The target is a LytR/AlgR-family response regulator from Blautia, possibly just one domain of it: MDITYVENIGRNVRYNLQSGRKIEAGRRNGTFEEVVAPLADEKEFVQTHKSFFVNLKYIKSIRENHVLLDNGTEIPVAKRRKTELQNKYMAYTFGDEII

The starting binder is an antibody Fv: VH: EVQLVESGGGLVQPDGSLRLSCAVSGYSVSDPHINNWIRQTPGKGLEWVASVFPGGPARYNPSVKGRITISRDGSKNTFYLQMNSLRAEDTAVYYCAKDILLDVFFVMGVWGQGTLVTVSS VL: DIQLTQSPSSLSASVGDRVTITCRASKSVIKYKYNYLNWYQQKPGRAPKLLIYAASRLQSGVPSRFSGSGSGTDFTLTISSLQPEDFATYYCQQRRSMPLTFGQGTKVEIK

The two are predicted to dock like this:
């Protein structure tokens, strides 16, 4: 029901749910970015790494090289994506007060 | 080491204008950080004045909106607080403060030592 | 707007005493799943210093005798064993919504 993060594994995309369930989407049509694009329209998601797309709602801590999720999972953050992650989290936190 | 140093305070007449500076070292004013102005008086205690966000949007306390403008100058690594139409209630020590990110919280973790503004006739 | 009311406005206590300061918000400071309530210490002639963020989380370098508790609208800062260097004024501050607001402060004096 609620997605915590999406992972690209080869040509397969895995959706990791809040419940702990994992949904394998099978072979992807297009790039990872194209497959997750519908979720990217939601303000709560950010790509942290070429292979990871994370729901901001479930981030417990933003660290130097990764984010820690509420369930203890560590998701890598690429150096070049750190600024985008912080900006998106800032927008998520402050919402209408920034806009 | 991050440091913030306020300057530009002093005595000013009612209806006057004053520009405060917050000189920044240890990071660039162009970096994606939130910077804040907070003022303090014995009567009102600590009062948030303004914040500037990455990309340039600024937000102001309604009590000062229309009279105060926050800006930045990347070449001087400085934030400014332009204050116009000053009133006696604007007499305060003015601090600039930078947010830090703790876990997922943006909090005012680095403060300058303040600059005094006195508005009197 | 969220107004913060601290109690008491001032207190005097002896070294070693347990000190409790309360902060009541006019509206909940919860956003999503977190309490956006911070505590600051300010010594005379100095800028405020962050002690506690997110109601109960201790800032690095702050002694463990300081703790925060509460949720929603009612919050407490506790100093478990007051020390001479704890003479200061303490402020709560909310960051749930703008305008950002502070409590009026609680001055702690050492007997």
């Amino acid at each position: 029901m609620d997605i915590t993060y999406v992972e690209n594994i080869g040509r397969n995309v895995r959706y990791n749910l809040q419940s702990g369930r994992k949904i394998e989407a099978g072979r992807r049509n297009g790039t990872f970015e194209e497959v997750v694009a519908p979720l990217a329209d939601e303000k709560e998601f950010v790509q942290t790494h070429k292979s990871f797309f994370v729901n901001l709602k479930y981030i417990k801590s933003i660290r130097e090289n990764h984010v820690l999720l509420d369930n203890g999972t560590e998701i890598p953050v690429a150096k070049r994506r750190k600024t985008e992650l912080q900006n998106k989290y800032m927008a998520y936190t402050f919402g209408d007060e920034i806009i | 080491e991050v440091q913030l140093v306020e300057s530009g305070g002093g005595l000013v007449q009612p209806d006057g204008s004053l520009r405060l500076s917050c000189a920044v070292s240890g990071y660039s004013v162009s970096d994606p950080h939130i910077n804040n102005w907070i003022r303090q008086t014995p009567g009102k205690g600590l009062e948030w004045v303004a914040s500037v966000f990455p990309g340039g949007p600024a937000r102001y306390n309604p009590s000062v909106k229309g009279r105060i403008t926050i800006s930045r100058d990347g070449s001087k690594n400085t934030f400014y607080l332009q204050m116009n139409s000053l009133r006696a209630e604007d007499t305060a020590v003015y601090y600039c403060a930078k947010d830090i990110l703790l876990d997922v919280f943006f909090v005012m973790g680095v403060w300058g030592q303040g600059t005094l503004v006195t508005v009197s006739s | 707007d969220i107004q913060l009311t601290q109690s008491p406005s001032s207190l005097s206590a002896s070294v070693g005493d347990r000190v409790t300061i309360t902060c009541r918000a006019s509206k909940s400071v919860i956003k999503y799943k977190y309490n956006y309530l911070n505590w600051y210490q300010q010594k005379p002639g100095r800028a405020p210093k962050l002690l506690i963020y997110a109601a109960s989380r201790l800032q690095s370098g702050v002694p463990s005798r300081f703790s925060g508790s509460g949720s929603g609208t009612d919050f407490t800062l506790t100093i478990s064993s007051l020390q001479p260097e704890d003479f200061a004024t303490y402020y709560c501050q909310q960051r749930r919504s703008m305008p950002l607001t502070f409590g009026q402060g609680t001055k702690v004096e050492i007997k």

Numbering runs sequentially along each chain, without an antibody scheme. Every structure and outcome here comes from calculation rather than experiment.

The site centres on a target helix carrying Y89, M90, Y92, T93 and F94. The strand K60–I62 flanks it, and E97 and I98 follow near the C-terminus. Heavy-chain CDR-H3 spans strand and helix, CDR-H1 and CDR-H2 meet M90 and F94, and the light-chain loops reach D70 and the stretch from Y92 to E97. Each trial modifies the parent sequence, meaning the best design so far.

## Trial 1: CDR-H3 and CDR-L1

Heavy-chain D103→E with light-chain K31→R comes out far behind in the prediction. In the parent, the aspartate makes a main-chain hydrogen bond with target I62, and the lysine bonds to the backbone of target T93. Both charges are conserved, yet the variant cannot be placed reliably, and this trial cannot separate the two effects.

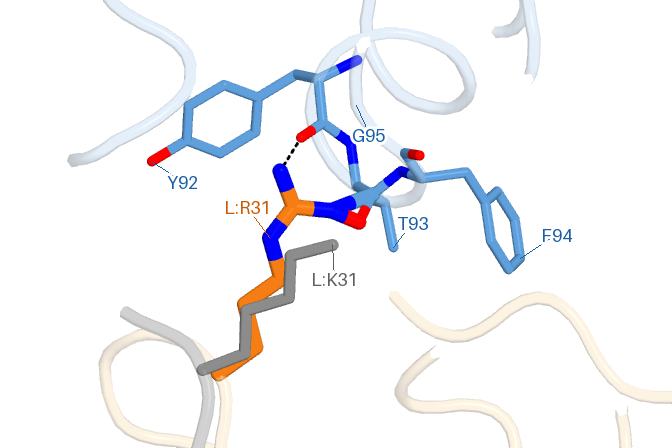
Light-chain K31→R beside target Y92, T93 and F94, with the old side chain gray, the new one orange and the target blue. Each close-up shows one of several predicted models, with close polar atoms joined by dashes; the text follows the consensus of the predictions, so the two can differ.

## Trial 2: Heavy-chain 106

Heavy-chain F106→E falls far behind in the prediction. This CDR-H3 ring lies against target Y89, M90 and F94, and no dependable complex emerges with glutamate. Burying a charge on that hydrophobic patch is probably costly.

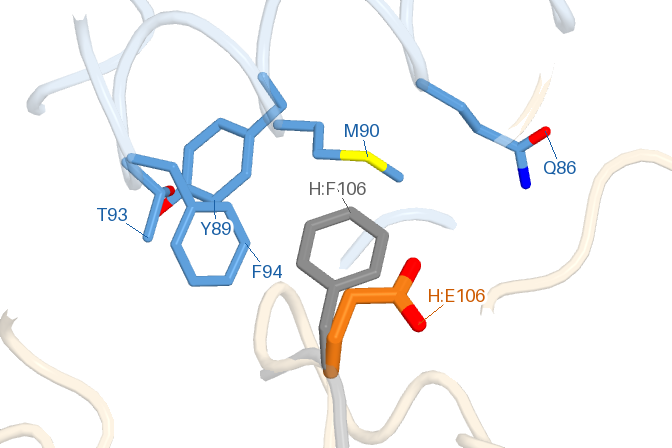
Heavy-chain F106→E with target Y89, M90 and F94.

## Trial 3: Light-chain 98

Light-chain M98→F comes out ahead in the prediction and enters the parent sequence. The CDR-L3 methionine touches target E97 and hydrogen-bonds to it through its own backbone. Phenylalanine keeps both interactions and also reaches target F94. That aromatic contact plausibly outweighs the loss of heavy-chain R59's contacts with target I98 and I99.

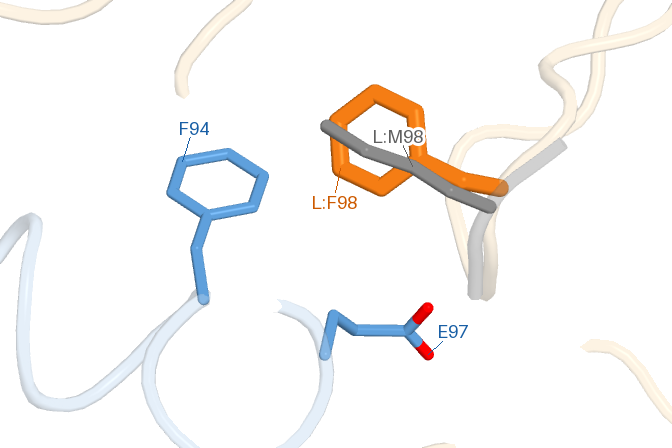
Light-chain M98→F beside target F94 and E97.

## Trial 4: Light-chain 98 again

With light-chain F98→L, the design drops far behind its new parent. The ring's contacts with target F94 and E97 give way to an uncertain placement. Since methionine also supports a complex, hydrophobicity alone seems insufficient; shorter, branched leucine may lack the reach or shape.

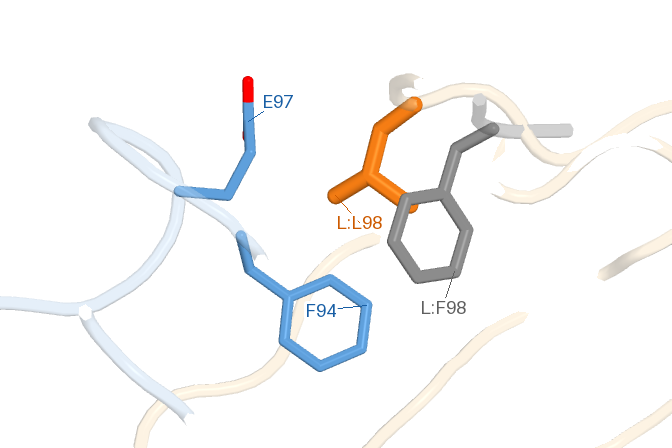
Light-chain F98→L beside target F94 and E97.

## Trial 5: Light-chain 32

The prediction puts light-chain Y32→H ahead, and it is carried forward. The CDR-L1 tyrosine rests against target Y92 and hydrogen-bonds to its backbone, whereas histidine keeps only the packing in this model. The smaller ring may fit more comfortably, but the contacts do not explain the gain.

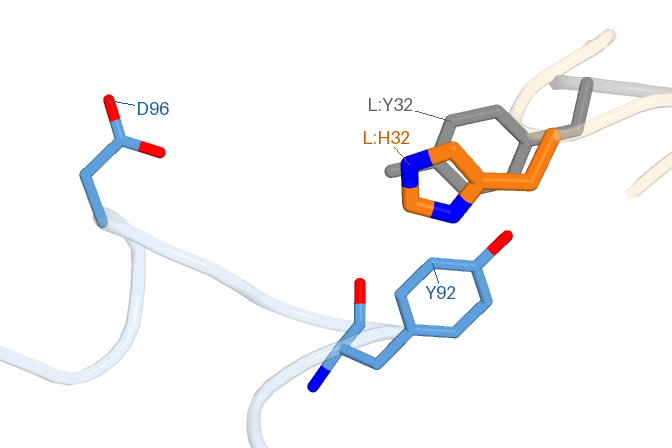
Light-chain Y32→H near target Y92 and D96.

## Trial 6: Heavy-chain 32

Heavy-chain P32→D comes out level, so proline stays. Either residue touches target T83 from CDR-H1, suggesting a peripheral contact with little chemical preference.

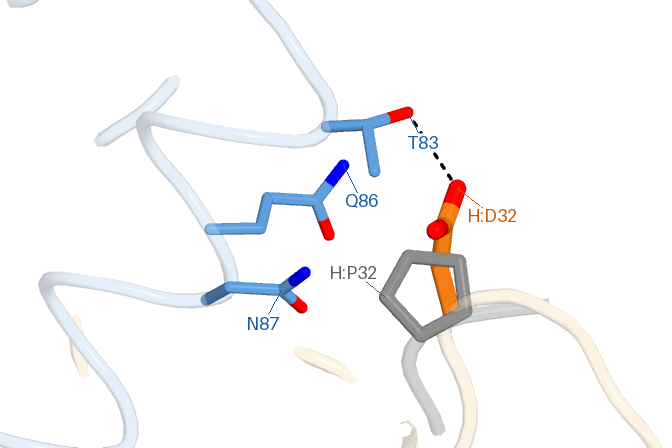
Heavy-chain P32→D with target T83, Q86 and N87.

## Trial 7: CDR-H1 and CDR-H2

Together, heavy-chain N35→Y and P57→S come out ahead in the prediction, and both join the parent sequence. Neither residue at heavy-chain 35 holds a lasting target contact. In CDR-H2, proline only grazes target I98, while serine sits against it and hydrogen-bonds to its backbone.

Elsewhere, the backbone of heavy-chain S30 gains a bond to target Q86, while heavy-chain I34, F53 and R59 lose packing against target F94, M90 and E97, respectively. The loops appear to resettle, and neither substitution can take the credit alone.

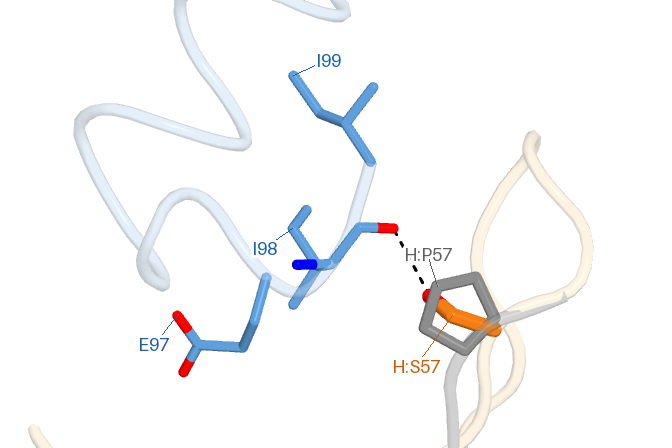
Heavy-chain P57→S alongside target E97, I98 and I99.

## Trial 8: Light-chain 97

Light-chain S97→G leaves the prediction essentially unchanged and is not kept. Neither residue engages the target consistently from this CDR-L3 position. Heavy-chain I34 regains its contact with target F94, without evident benefit.

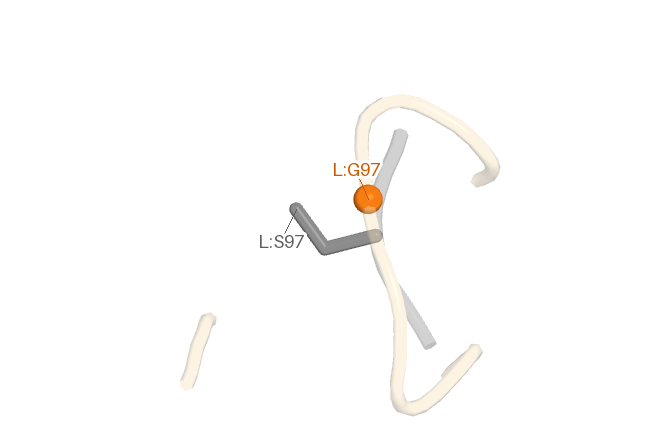
Light-chain S97→G, with no target residue near enough to draw.

## Trial 9: Heavy-chain 104 and 106

Heavy-chain V104→I combined with F106→L lands far behind the parent. The valine nestles among target I59, K60, S61 and Y89, next to the ring covering target Y89, M90 and F94. The variant has no trustworthy docking. Isoleucine may crowd the strand, or leucine may cover the helix poorly; either or both could be responsible.

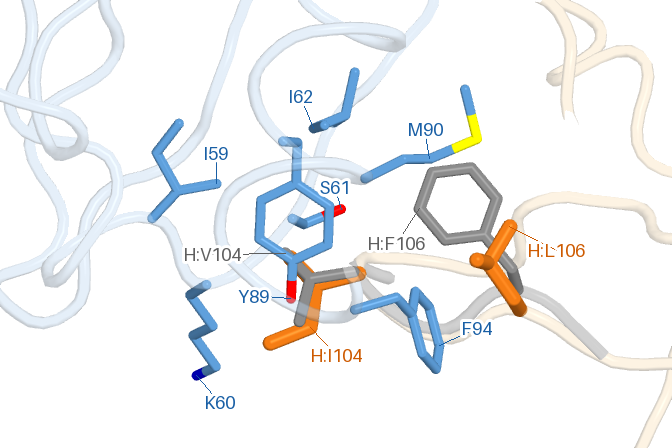
Heavy-chain V104→I and F106→L with target I59–I62, Y89, M90 and F94.

## Trial 10: Heavy-chain 103

On its own, heavy-chain D103→E draws level with the parent, which keeps aspartate. Both residues touch target S61 and pair backbone to backbone with target I62, a bond that need not depend on side-chain length. This casts suspicion on light-chain K31→R in trial 1, although the parent has since changed.

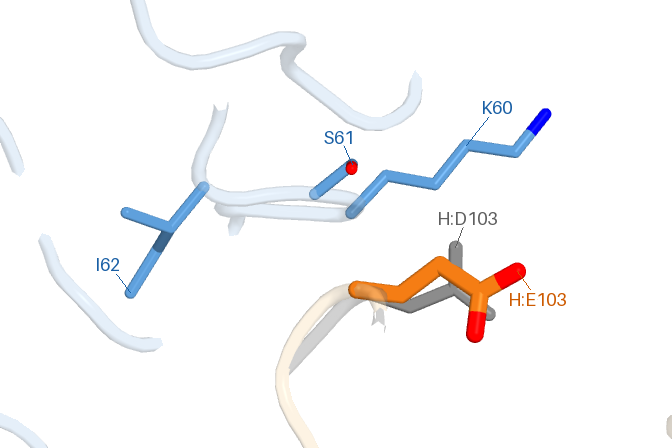
Heavy-chain D103→E along target K60, S61 and I62.

## Trial 11: Heavy-chain 30

Heavy-chain S30→D makes no real difference to the prediction and is set aside. The bond to target Q86 survives, presumably because it comes from the CDR-H1 backbone. Heavy-chain D103 loses contact with target S61 at no apparent cost.

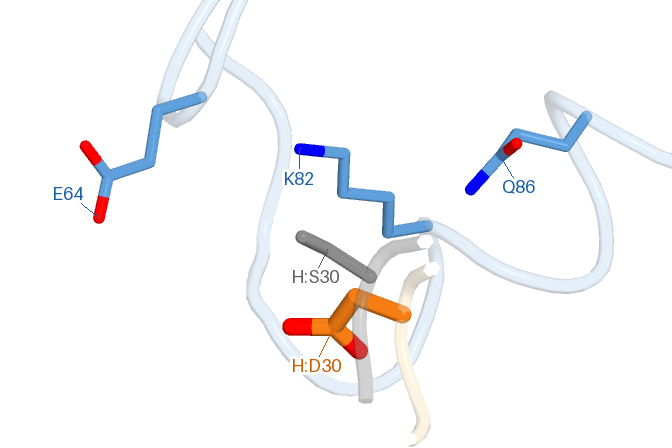
Heavy-chain S30→D near target E64, K82 and Q86.

## Trial 12: Heavy-chain 31

The prediction is about even for heavy-chain D31→P, so aspartate remains. Both residues merely brush target Q86. Heavy-chain F106 picks up target T93 while heavy-chain S30 loses its bond to target Q86, changes that may cancel or simply matter little.

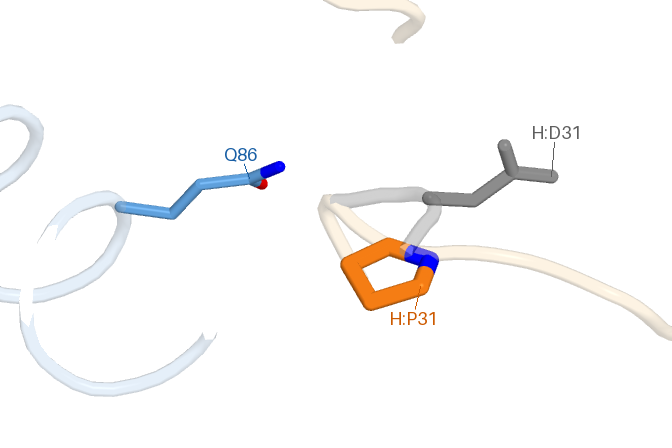
Heavy-chain D31→P next to target Q86.

## Trial 13: Heavy-chain 53

Heavy-chain F53→L comes out far behind in the prediction. The CDR-H2 phenylalanine bridges target F94 and I98, and with leucine the binding geometry becomes uncertain. Spanning both residues probably takes the broad, flat ring.

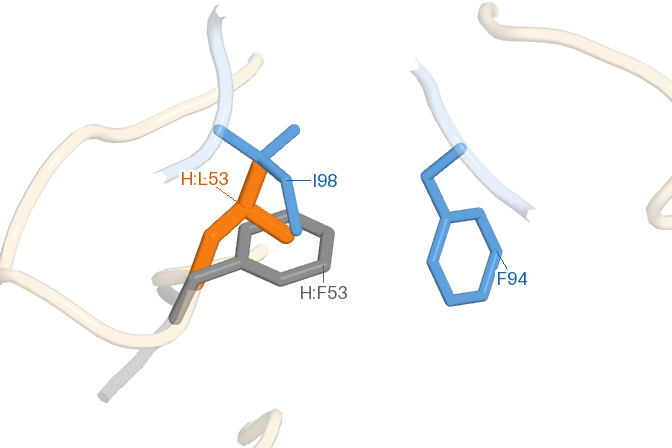
Heavy-chain F53→L, overlaid on the parent's pose, with target F94 and I98.

## Trial 14: Heavy-chain 57

Heavy-chain S57→L roughly ties with the parent and is not adopted. Leucine gives up serine's hydrogen bond to the backbone of target I98 but leans on both target E97 and I98. That bond therefore looks dispensable, perhaps because added packing compensates.

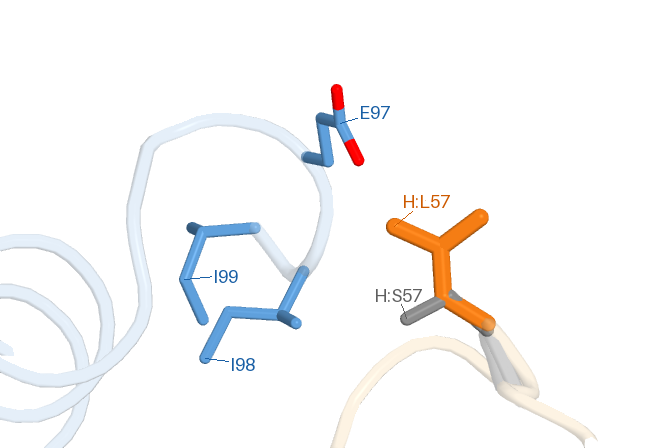
Heavy-chain S57→L alongside target E97, I98 and I99.

## Trial 15: CDR-L1 and CDR-L3

Light-chain Y34→V plus R95→L puts the design far behind. The tyrosine only skims target I59, K60, D70 and Y89, while the arginine lies against target F94. No convincing complex is predicted for the variant. Both side chains shrink, possibly leaving gaps, but their effects cannot be told apart.

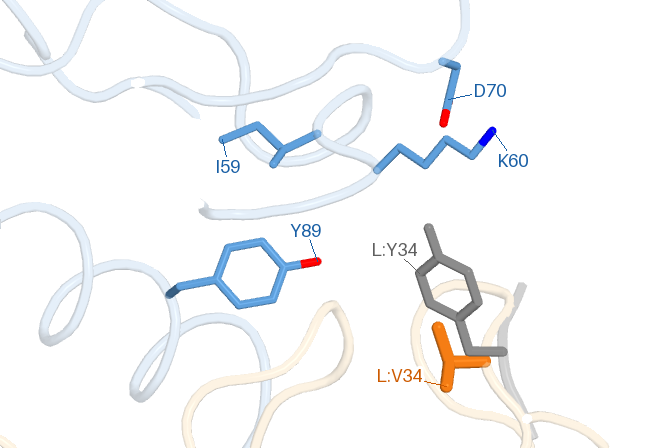
Light-chain Y34→V, overlaid on the parent's pose, with target I59, K60, D70 and Y89.

## Trial 16: Heavy-chain 59

Heavy-chain R59→K comes out level in the prediction, and arginine stays. Lysine preserves the salt bridge from CDR-H2 to target E97 and adds some packing there, while heavy-chain D103 slips off target S61. Either positive side chain seems to serve.

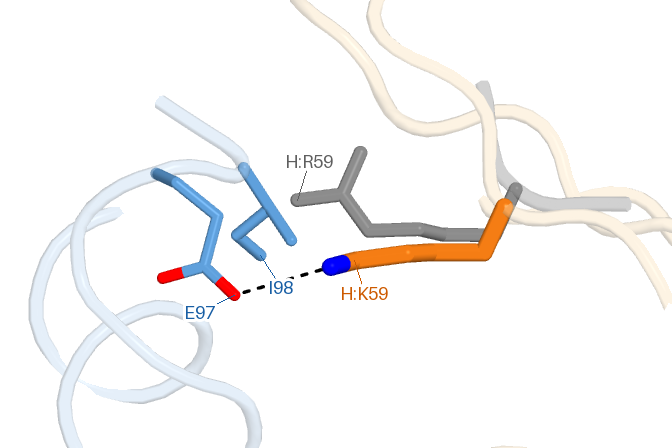
Heavy-chain R59→K near target E97 and I98.

## Trial 17: Light-chain 95

The prediction places light-chain R95→Y far behind. Arginine's contact with target F94 gives way to a complex that cannot be modelled with confidence. An aromatic partner is evidently not enough here, and the arginine's flexible length or charge may be needed.

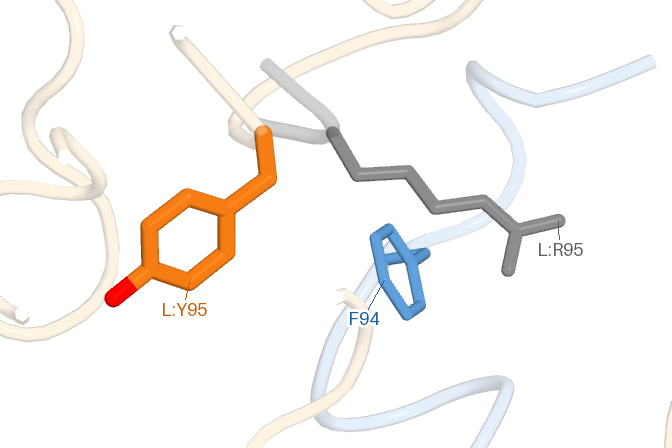
Light-chain R95→Y beside target F94.

## The resulting design

The best design is that of trial 7, carrying heavy-chain N35→Y and P57→S and light-chain Y32→H and M98→F: VH: EVQLVESGGGLVQPDGSLRLSCAVSGYSVSDPHIYNWIRQTPGKGLEWVASVFPGGSARYNPSVKGRITISRDGSKNTFYLQMNSLRAEDTAVYYCAKDILLDVFFVMGVWGQGTLVTVSS VL: DIQLTQSPSSLSASVGDRVTITCRASKSVIKHKYNYLNWYQQKPGRAPKLLIYAASRLQSGVPSRFSGSGSGTDFTLTISSLQPEDFATYYCQQRRSFPLTFGQGTKVEIK

It comes out far ahead of the start in the prediction, with a confidently modelled interface. In this model, light-chain H32 does hydrogen-bond to the backbone of target Y92, and light-chain F98 retains target F94 but not E97.

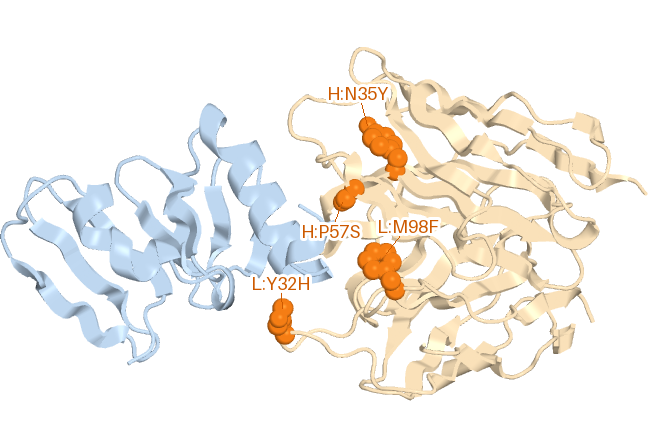
The whole final complex, with the target pale blue, the binder pale orange and the side chains that differ from the start as orange spheres.

## What this target wants

The predictions favor a closely fitted enclosure around target F94, built from phenylalanines at heavy-chain 53 and 106 and light-chain 98, together with light-chain R95. Heavy-chain F106 and V104 extend that cover across target M90 and Y89 to the strand. Around this core, they favor histidine over tyrosine at light-chain 32, and heavy-chain Y35 and S57 as a pair, though leucine can replace the serine.

Either acidic residue at heavy-chain 103 maintains the backbone pairing with target I62, and either arginine or lysine at heavy-chain 59 complements target E97. Heavy-chain 30 to 32 and light-chain 97 tolerate the substitutions tried, without gain.

The predictions disfavor glutamate at heavy-chain 106, leucine at heavy-chain 53 or light-chain 98, and tyrosine at light-chain 95. Light-chain K31 and Y34 and heavy-chain V104 deserve caution, although each was changed only alongside another residue. Near target F94, shape appears to count as much as hydrophobicity.